Scientist: The target is a dienelactone hydrolase domain-containing protein from Chloroflexota.

Target sequence: MTRRVDVEFKDVRLMGYLAEPDGEPKAGIIVIQEWWGLTPDIEEIADRYAAEGFLAWAPDVYHGESTDEPDEARKLAMSMERDVAAIEIDAAIRYMKEERGIGRVGCVGYCMGGGLTLATAIRPTSNVDAVHVYYGGGMPPSEQISQISAPVLGSYGALDEGIPEEQVNMLRSTLTAAGVSNDITLYEGAEHSFFNDTRPSFHPEAAGDSWEKSVAWFSKYLS

Starting minibinder: MRRLSSEARELRELLFEMQFFMMIIWDDFVNSPDADSEEGKEIRKIFKEIRQRVWDAYVKLDQ

Modelled complex:
């Protein structure tokens, strides 16, 4: 039986990968892809959260497209309508709460998905309850960061040349000044995409620590 | 609290989007064979300078 899902919920297409835990889900988690598409490694992450007792949903923000070719990935990322992705993510949270009876729903994302996760935390209409951002570039305006009510876990590589350390430090300080519960880590020796074990940048120690923190974070704030 | 004009907010949004896409494109480049060449090392240096200027401009609008 396939775990890929393609349904309509309140006039929004919900296309993605659903990972179900054994027994009753303790909460829901949205897992947001990198710029490659909804790839097997993202599906495996959803399965890992399901093994921890969460109902996990990885939305397909490219609607069936995926690639291992950088030129195609760039085209997909640049053509993705961020407003459409936001509608789909928010609809997935509502689907979990309304159709699946899930009390609380978190969101985690990687690279491109890290940025979309932070954007979800900013949107009051998302109703997200906790987030974990992996190496998401582009810090939103400080006044928008100050509107976040969900606790924010952040995992960044200290060697990530695409995301300046001062941006990570400003995120932490802005969240703290706004009274938003946060835990922002710069992992020494880790590059961009340190969690993706299909790439040379994989950093086992940072990936392991950030995973343990992720599960603890969601167990704490989604219960 | 200082209120930005609509034009300044649009510019800040552009600088935010630039940061987002620069991160995505950078991930592609550093994992390519070209990143290790002499030309690739020079591009890396230039990219970091551009990234820093985008960030500096963004921060000035976000103050």
């Amino acid at each position: 039986m396939t775990r890929r899902v393609d349904v309509e919920f309140k006039d929004v297409r919900l296309m993605g990968y659903l990972a179900e835990p054994d027994g009753e889900p303790k909460a829901g988690i949205i897992v947001i892809q990198e710029w490659w598409g909804l790839t097997p490694d993202i599906e495996e992450i959803a399965d890992r959260y399901a093994a921890e007792g969460f109902l996990a949903w990885a939305p397909d923000v490219y609607h069936g497209e995926s690639t291992d070719e950088p030129d195609e990935a760039r085209k997909l990322a640049m053509s993705m309508e961020r407003d459409v992705a936001a509608i789909e993510i928010d609809a997935a949270i509502r689907y979990m709460k309304e159709e699946r009876g899930i009390g609380r729903v978190g969101c985690v994302g990687y690279c491109m998905g890290g940025g979309l996760t932070l954007a979800t935390a900013i949107r009051p209409t998302s109703n997200v309850d906790a987030v974990h951002v992996y190496y998401g570039g582009g810090m939103p305006p400080s006044e928008q960061i100050s509107q976040i009510s969900a606790p924010v876990l952040g995992s960044y590589g200290a060697l990530d040349e695409g995301i300046p350390e001062e941006q990570v430090n400003m995120l932490r300080s802005t969240l703290t000044a706004a009274g938003v519960s946060n835990d922002i880590t710069l992992y020494e020796g880790a590059e961009h995409s340190f969690f993706n074990d299909t790439r040379p940048s994989f950093h086992p120690e940072a990936a392991g620590d950030s995973w343990e923190k992720s599960v603890a974070w969601f167990s704490k704030y989604l219960s | 609290m200082r209120r930005l004009s609509s034009e300044a907010r649009e510019l800040r949004e552009l600088l935010f989007e630039m940061q987002f896409f620069m991160m995505i494109i950078w991930d592609d480049f550093v994992n390519s064979p070209d990143a290790d060449s002499e030309e690739g090392k020079e591009i890396r240096k230039i990219f970091k300078e551009i990234r820093q200027r985008v960030w500096d401009a963004y921060v000035k609008l976000d103050q």

Colleague: Every structure here, and every gain, loss or tie in binding, is computed rather than measured.

Scientist: Take R to E at position 12, in the binder's first helix. R12 packs on the target's P141 and forms a salt bridge with its E143. Is this mutant predicted to bind worse than the starting design?

Colleague: Yes, worse. E12 still touches P141, but loses the salt bridge. The binder's R9 pairs with E143 instead, which apparently cannot make up for placing an acid near an acid.

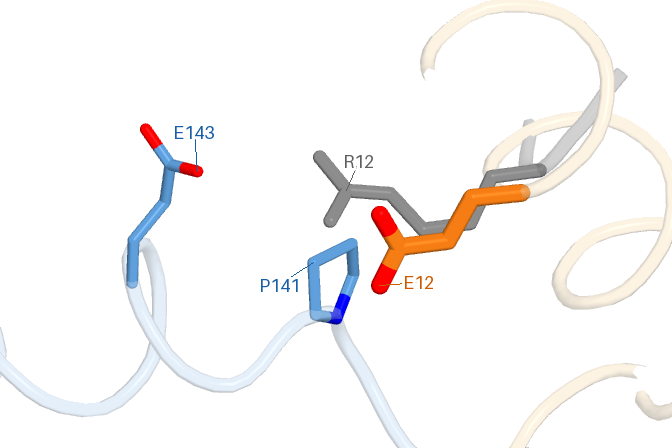
R to E at position 12 beside target P141 and E143, with the old side chain gray, the new one orange and target residues blue. These views use one predicted model apiece and draw its polar contacts as dashes; the text goes by what most predictions agree on, which may be fewer bonds.

Scientist: Is F to I at position 20 favourable in the predictions? That phenylalanine lies against the target's R82 and M112.

Colleague: It is neutral, so the parent stays. I20 only grazes target R82, G137 and G138. The lost packing costs surprisingly little, suggesting that an aromatic ring is not essential here.

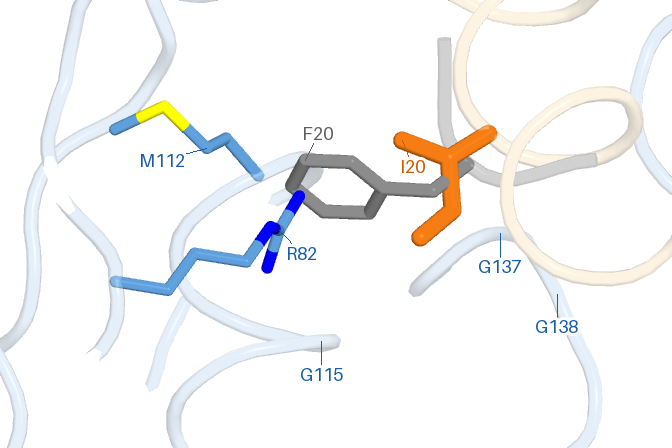
F to I at position 20, with target R82, M112, G115, G137 and G138.

Scientist: In the second helix, K48 just brushes the target's E161. How would you classify the computed effect of K to L at position 48?

Colleague: Neutral, and it is not kept. L48 packs against E161, so a little extra contact may offset the loss of a positive charge near that acid.

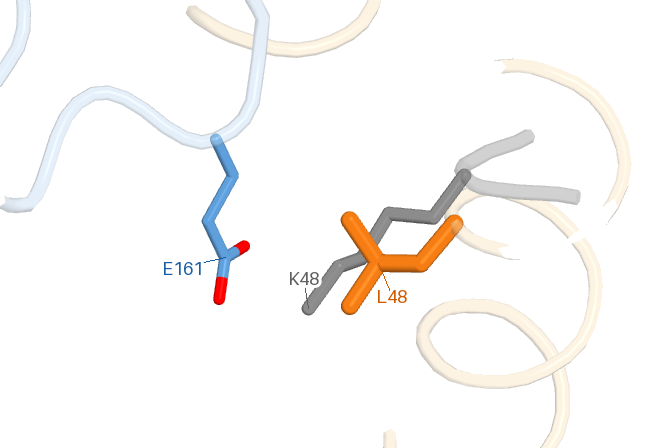
K to L at position 48, with target E161.

Scientist: The binder's Y58 hydrogen-bonds to the backbone of target M139 and P140. How does modelled binding shift, if at all, with Y to R at position 58?

Colleague: It shifts downward. R58 keeps the bond to M139 but not to P140, and the binder's W55 stops packing on M139. A rigid ring probably supports this patch better than a flexible, charged chain.

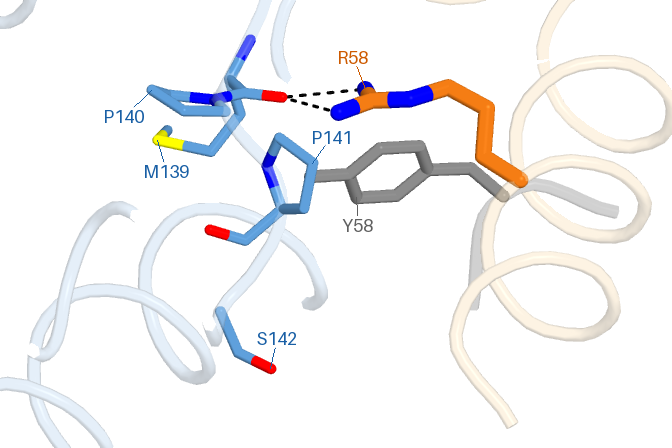
Y to R at position 58, with target M139, P140, P141 and S142.

Scientist: The binder's F47 has only glancing contact with target E161 and G162. Is F to L at position 47 expected to bind worse than the parent?

Colleague: Yes, worse. L47 makes no lasting contact with the target. So little is lost directly that the contacts hardly explain it; the ring may help hold the binder's helices together.

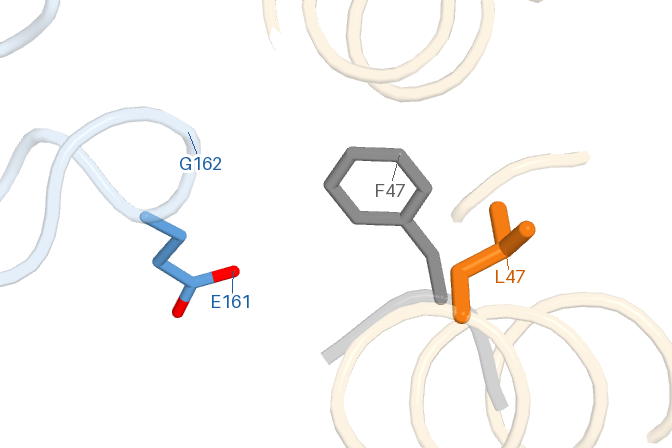
F to L at position 47, with target E161 and G162.

Scientist: Back to R12, with its contacts to target P141 and E143. Do the predictions favour R to Y at position 12?

Colleague: No, it is unfavourable. Y12 packs on P141 but cannot form the salt bridge. Glutamate and tyrosine both keep the proline contact and both do worse, so the positive charge is probably what matters.

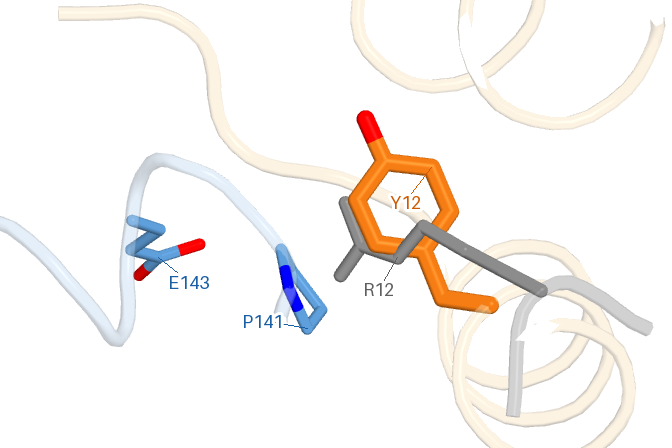
R to Y at position 12, with target P141 and E143.

Scientist: The binder's M23 nestles among target C111, G136, G137, I163 and H192. Is M to K at position 23 predicted to be enhancing, neutral or detrimental?

Colleague: Detrimental, by a large margin. The mutant has no reliable docked structure, so its contacts cannot be described. Lysine is about as long as methionine, but would likely bury a charge in a largely nonpolar pocket.

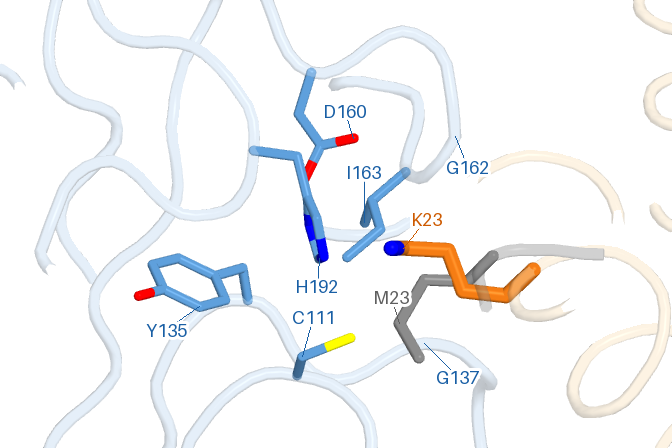
M to K at position 23, with target C111, Y135, G137, D160, G162, I163 and H192.

Scientist: Which way does predicted binding move with F to E at position 47, replacing the ring that skims target E161 and G162?

Colleague: Downward, and the placement of the binder becomes uncertain. Glutamate might be repelled by E161, but uncharged leucine also does worse, so losing the ring may be the shared cause.

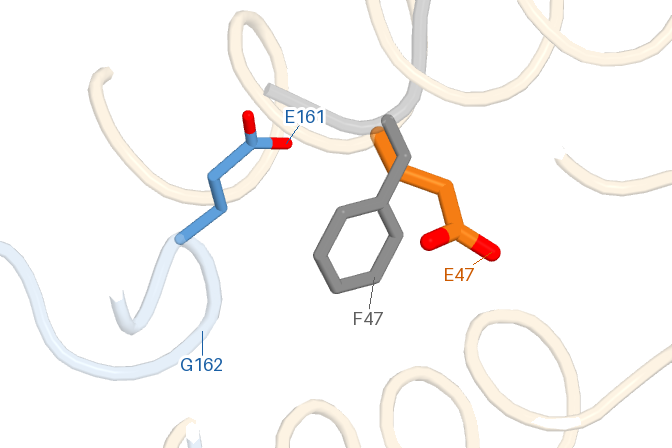
F to E at position 47, with target E161 and G162.

Scientist: The binder's Q52 hydrogen-bonds to target E166. Is Q to K at position 52 worse in the predictions?

Colleague: No, it is better, and becomes the parent. K52 has no persistent target contact in this model. However, the binder's F47 now packs on E161, and its R51 trades a hydrogen bond to the E161 backbone for bonds to target Q167 and the G162 backbone. A positive charge plausibly suits this area, where the binder's D56 sits close to the similarly charged E166.

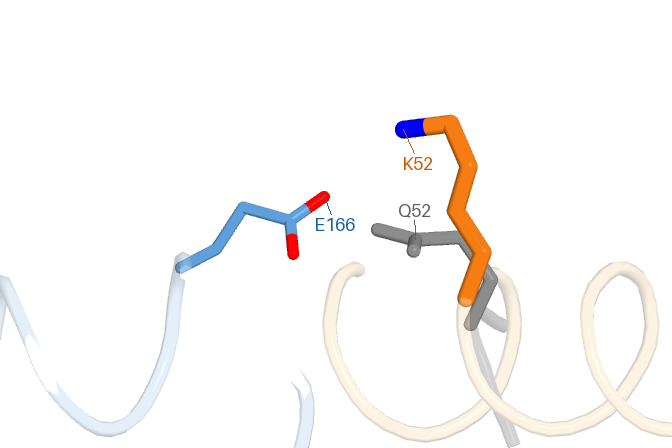
Q to K at position 52, with target E166.

Scientist: With K52 in place, is I to L at position 24 a favourable mutation for modelled binding? The isoleucine rests on target W35.

Colleague: No, unfavourable. L24 also rests on W35, but the binder's D27 loses a hydrogen bond to that tryptophan, and its M23 loses contact with target G136. Leucine's different branching may unsettle its neighbours, although new polar contacts to target E161 make the picture mixed.

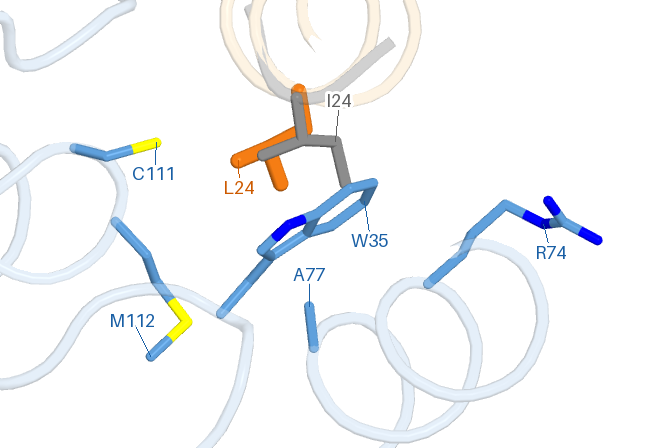
I to L at position 24, with target W35, R74, A77, C111 and M112.

Scientist: The binder's Q19 lies against target G138. How would you class the predicted effect of Q to L at position 19?

Colleague: Enhancing, and this mutant is the new parent. L19 itself holds no steady contact with the target. The binder's W55 gains a hydrogen bond to target E166 and its R51 packs on G162, while its Y58 loses the bond to P140. The benefit may be indirect, since leucine favours helices and could steady the binder.

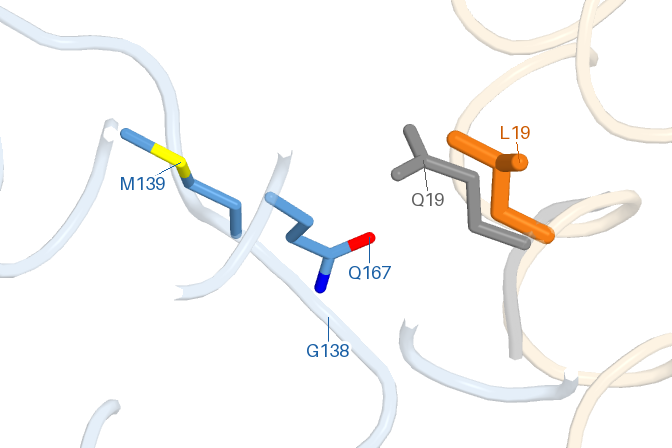
Q to L at position 19, with target G138, M139 and Q167.

Scientist: The binder's A35 sits in the loop between its helices, without regular target contact. Does computed binding shift with A to P at position 35?

Colleague: It drops sharply. The proline makes no steady contact either, yet the binder's F20, M23 and W26 lose their respective contacts with target M112, H192 and E191. Proline restricts the backbone, so it may distort the loop and change how the helices meet the target.

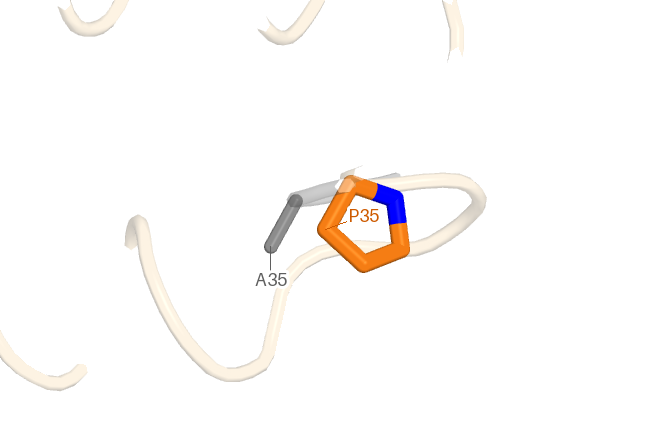
A to P at position 35, with the old binder laid onto the new pose and no target residue near enough to draw.

Scientist: Is I to F at position 24, where isoleucine contacts target W35, predicted to be worse than the parent?

Colleague: No, it is equivalent, and isoleucine stays. F24 reaches target A77, C111 and M112 as well as W35, and the binder's D27 gains a salt bridge with target R199. There seems to be room for a ring, but the extra contact brings no clear gain. Since leucine does worse, shape may matter more than size.

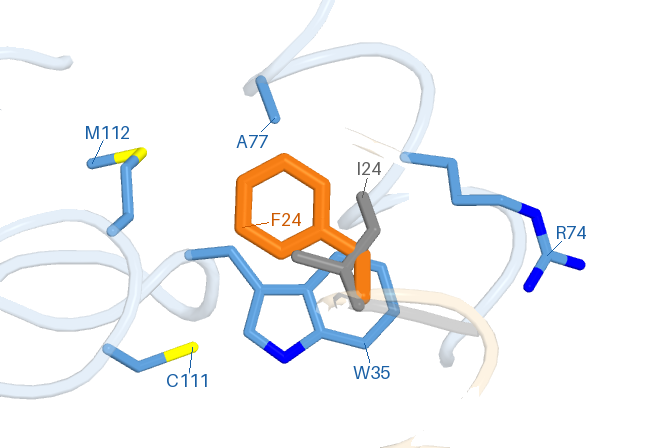
I to F at position 24, with target W35, R74, A77, C111 and M112.

Scientist: The binder's W55 packs on target M139, Q167 and M170 and hydrogen-bonds to E166. Is W to F at position 55 expected to help?

Colleague: No, it is unfavourable. F55 touches E166, Q167 and M170, but loses M139 and the hydrogen bond. Tryptophan probably fits because it offers both a broad ring and an NH donor.

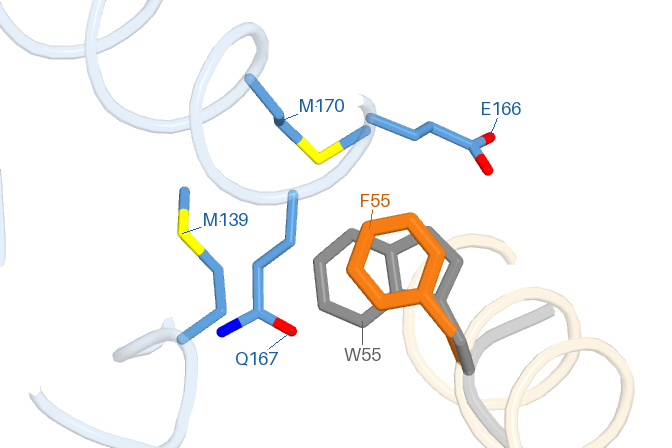
W to F at position 55, with target M139, E166, Q167 and M170.

Scientist: What is the computed verdict on L to M at position 19, where leucine has no consistent target contact?

Colleague: Detrimental. M19 touches target G138, as glutamine did, and the binder's R51 stops packing on G162. Both longer, flexible side chains reach G138 and both trail leucine, so that contact seems to offer no advantage.

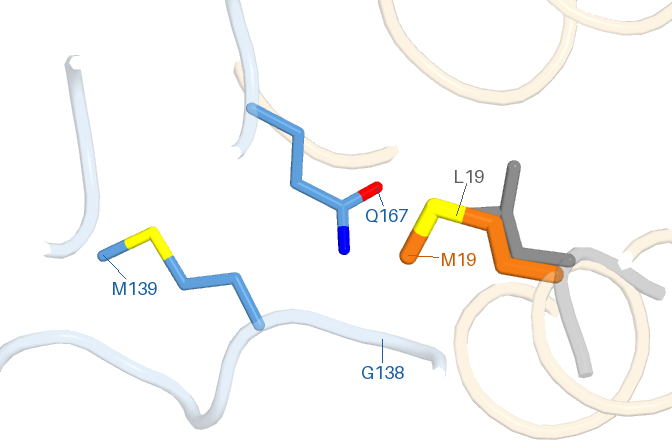
L to M at position 19, with target G138, M139 and Q167.

Scientist: The binder's M22 makes no sustained target contact. Does M to L at position 22 move predicted binding?

Colleague: It doesn't shift, and methionine stays. L22 also stays off the target, and one hydrophobic, helix-friendly residue seems to stand in for the other.

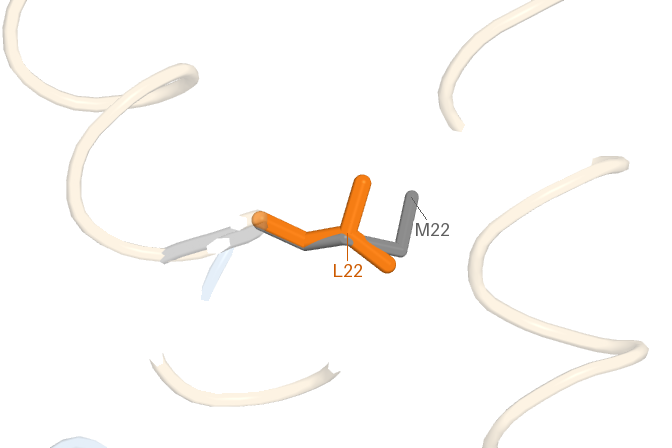
M to L at position 22, with no target residue near enough to draw.

Scientist: Which design is best overall?

Colleague: The one carrying Q to K at position 52 and Q to L at position 19. It is predicted to bind far better than the start, with a confidently modelled interface in which K52 does form a salt bridge with target E166.

Final sequence: MRRLSSEARELRELLFEMLFFMMIIWDDFVNSPDADSEEGKEIRKIFKEIRKRVWDAYVKLDQ

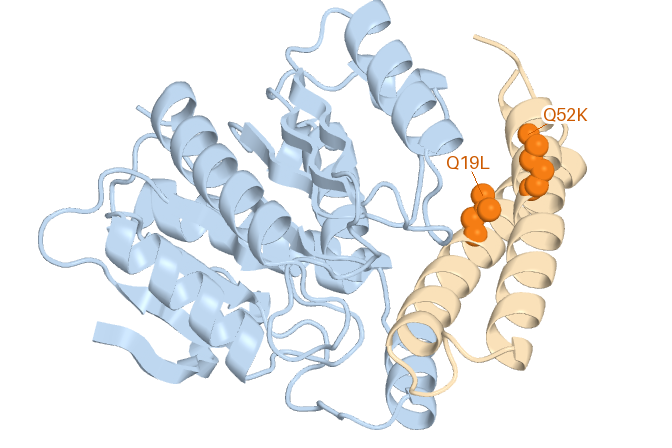
The whole final complex, with the target pale blue, the binder pale orange and side chains differing from the start as orange spheres.

Scientist: So what does this target want from a binder?

Colleague: The predictions favour methionine at binder position 23, in the pocket by target C111, I163 and H192, with isoleucine or phenylalanine at 24 against W35. They favour tryptophan at 55 for the target's M139, E166 and M170, and tyrosine at 58 for the M139 backbone. Positive charges suit the target's acids, with arginine at 12 for E143 and lysine at 52 for E166. Phenylalanine at 47 and leucine at 19 are preferred, perhaps for structural support, while positions 20, 22 and 48 tolerate the hydrophobic substitutions tried.

The models argue most strongly against lysine at 23 and proline at loop position 35. They also disfavour removing the positive charge at 12, replacing the rings at 47, 55 or 58, and using leucine at 24 or methionine at 19.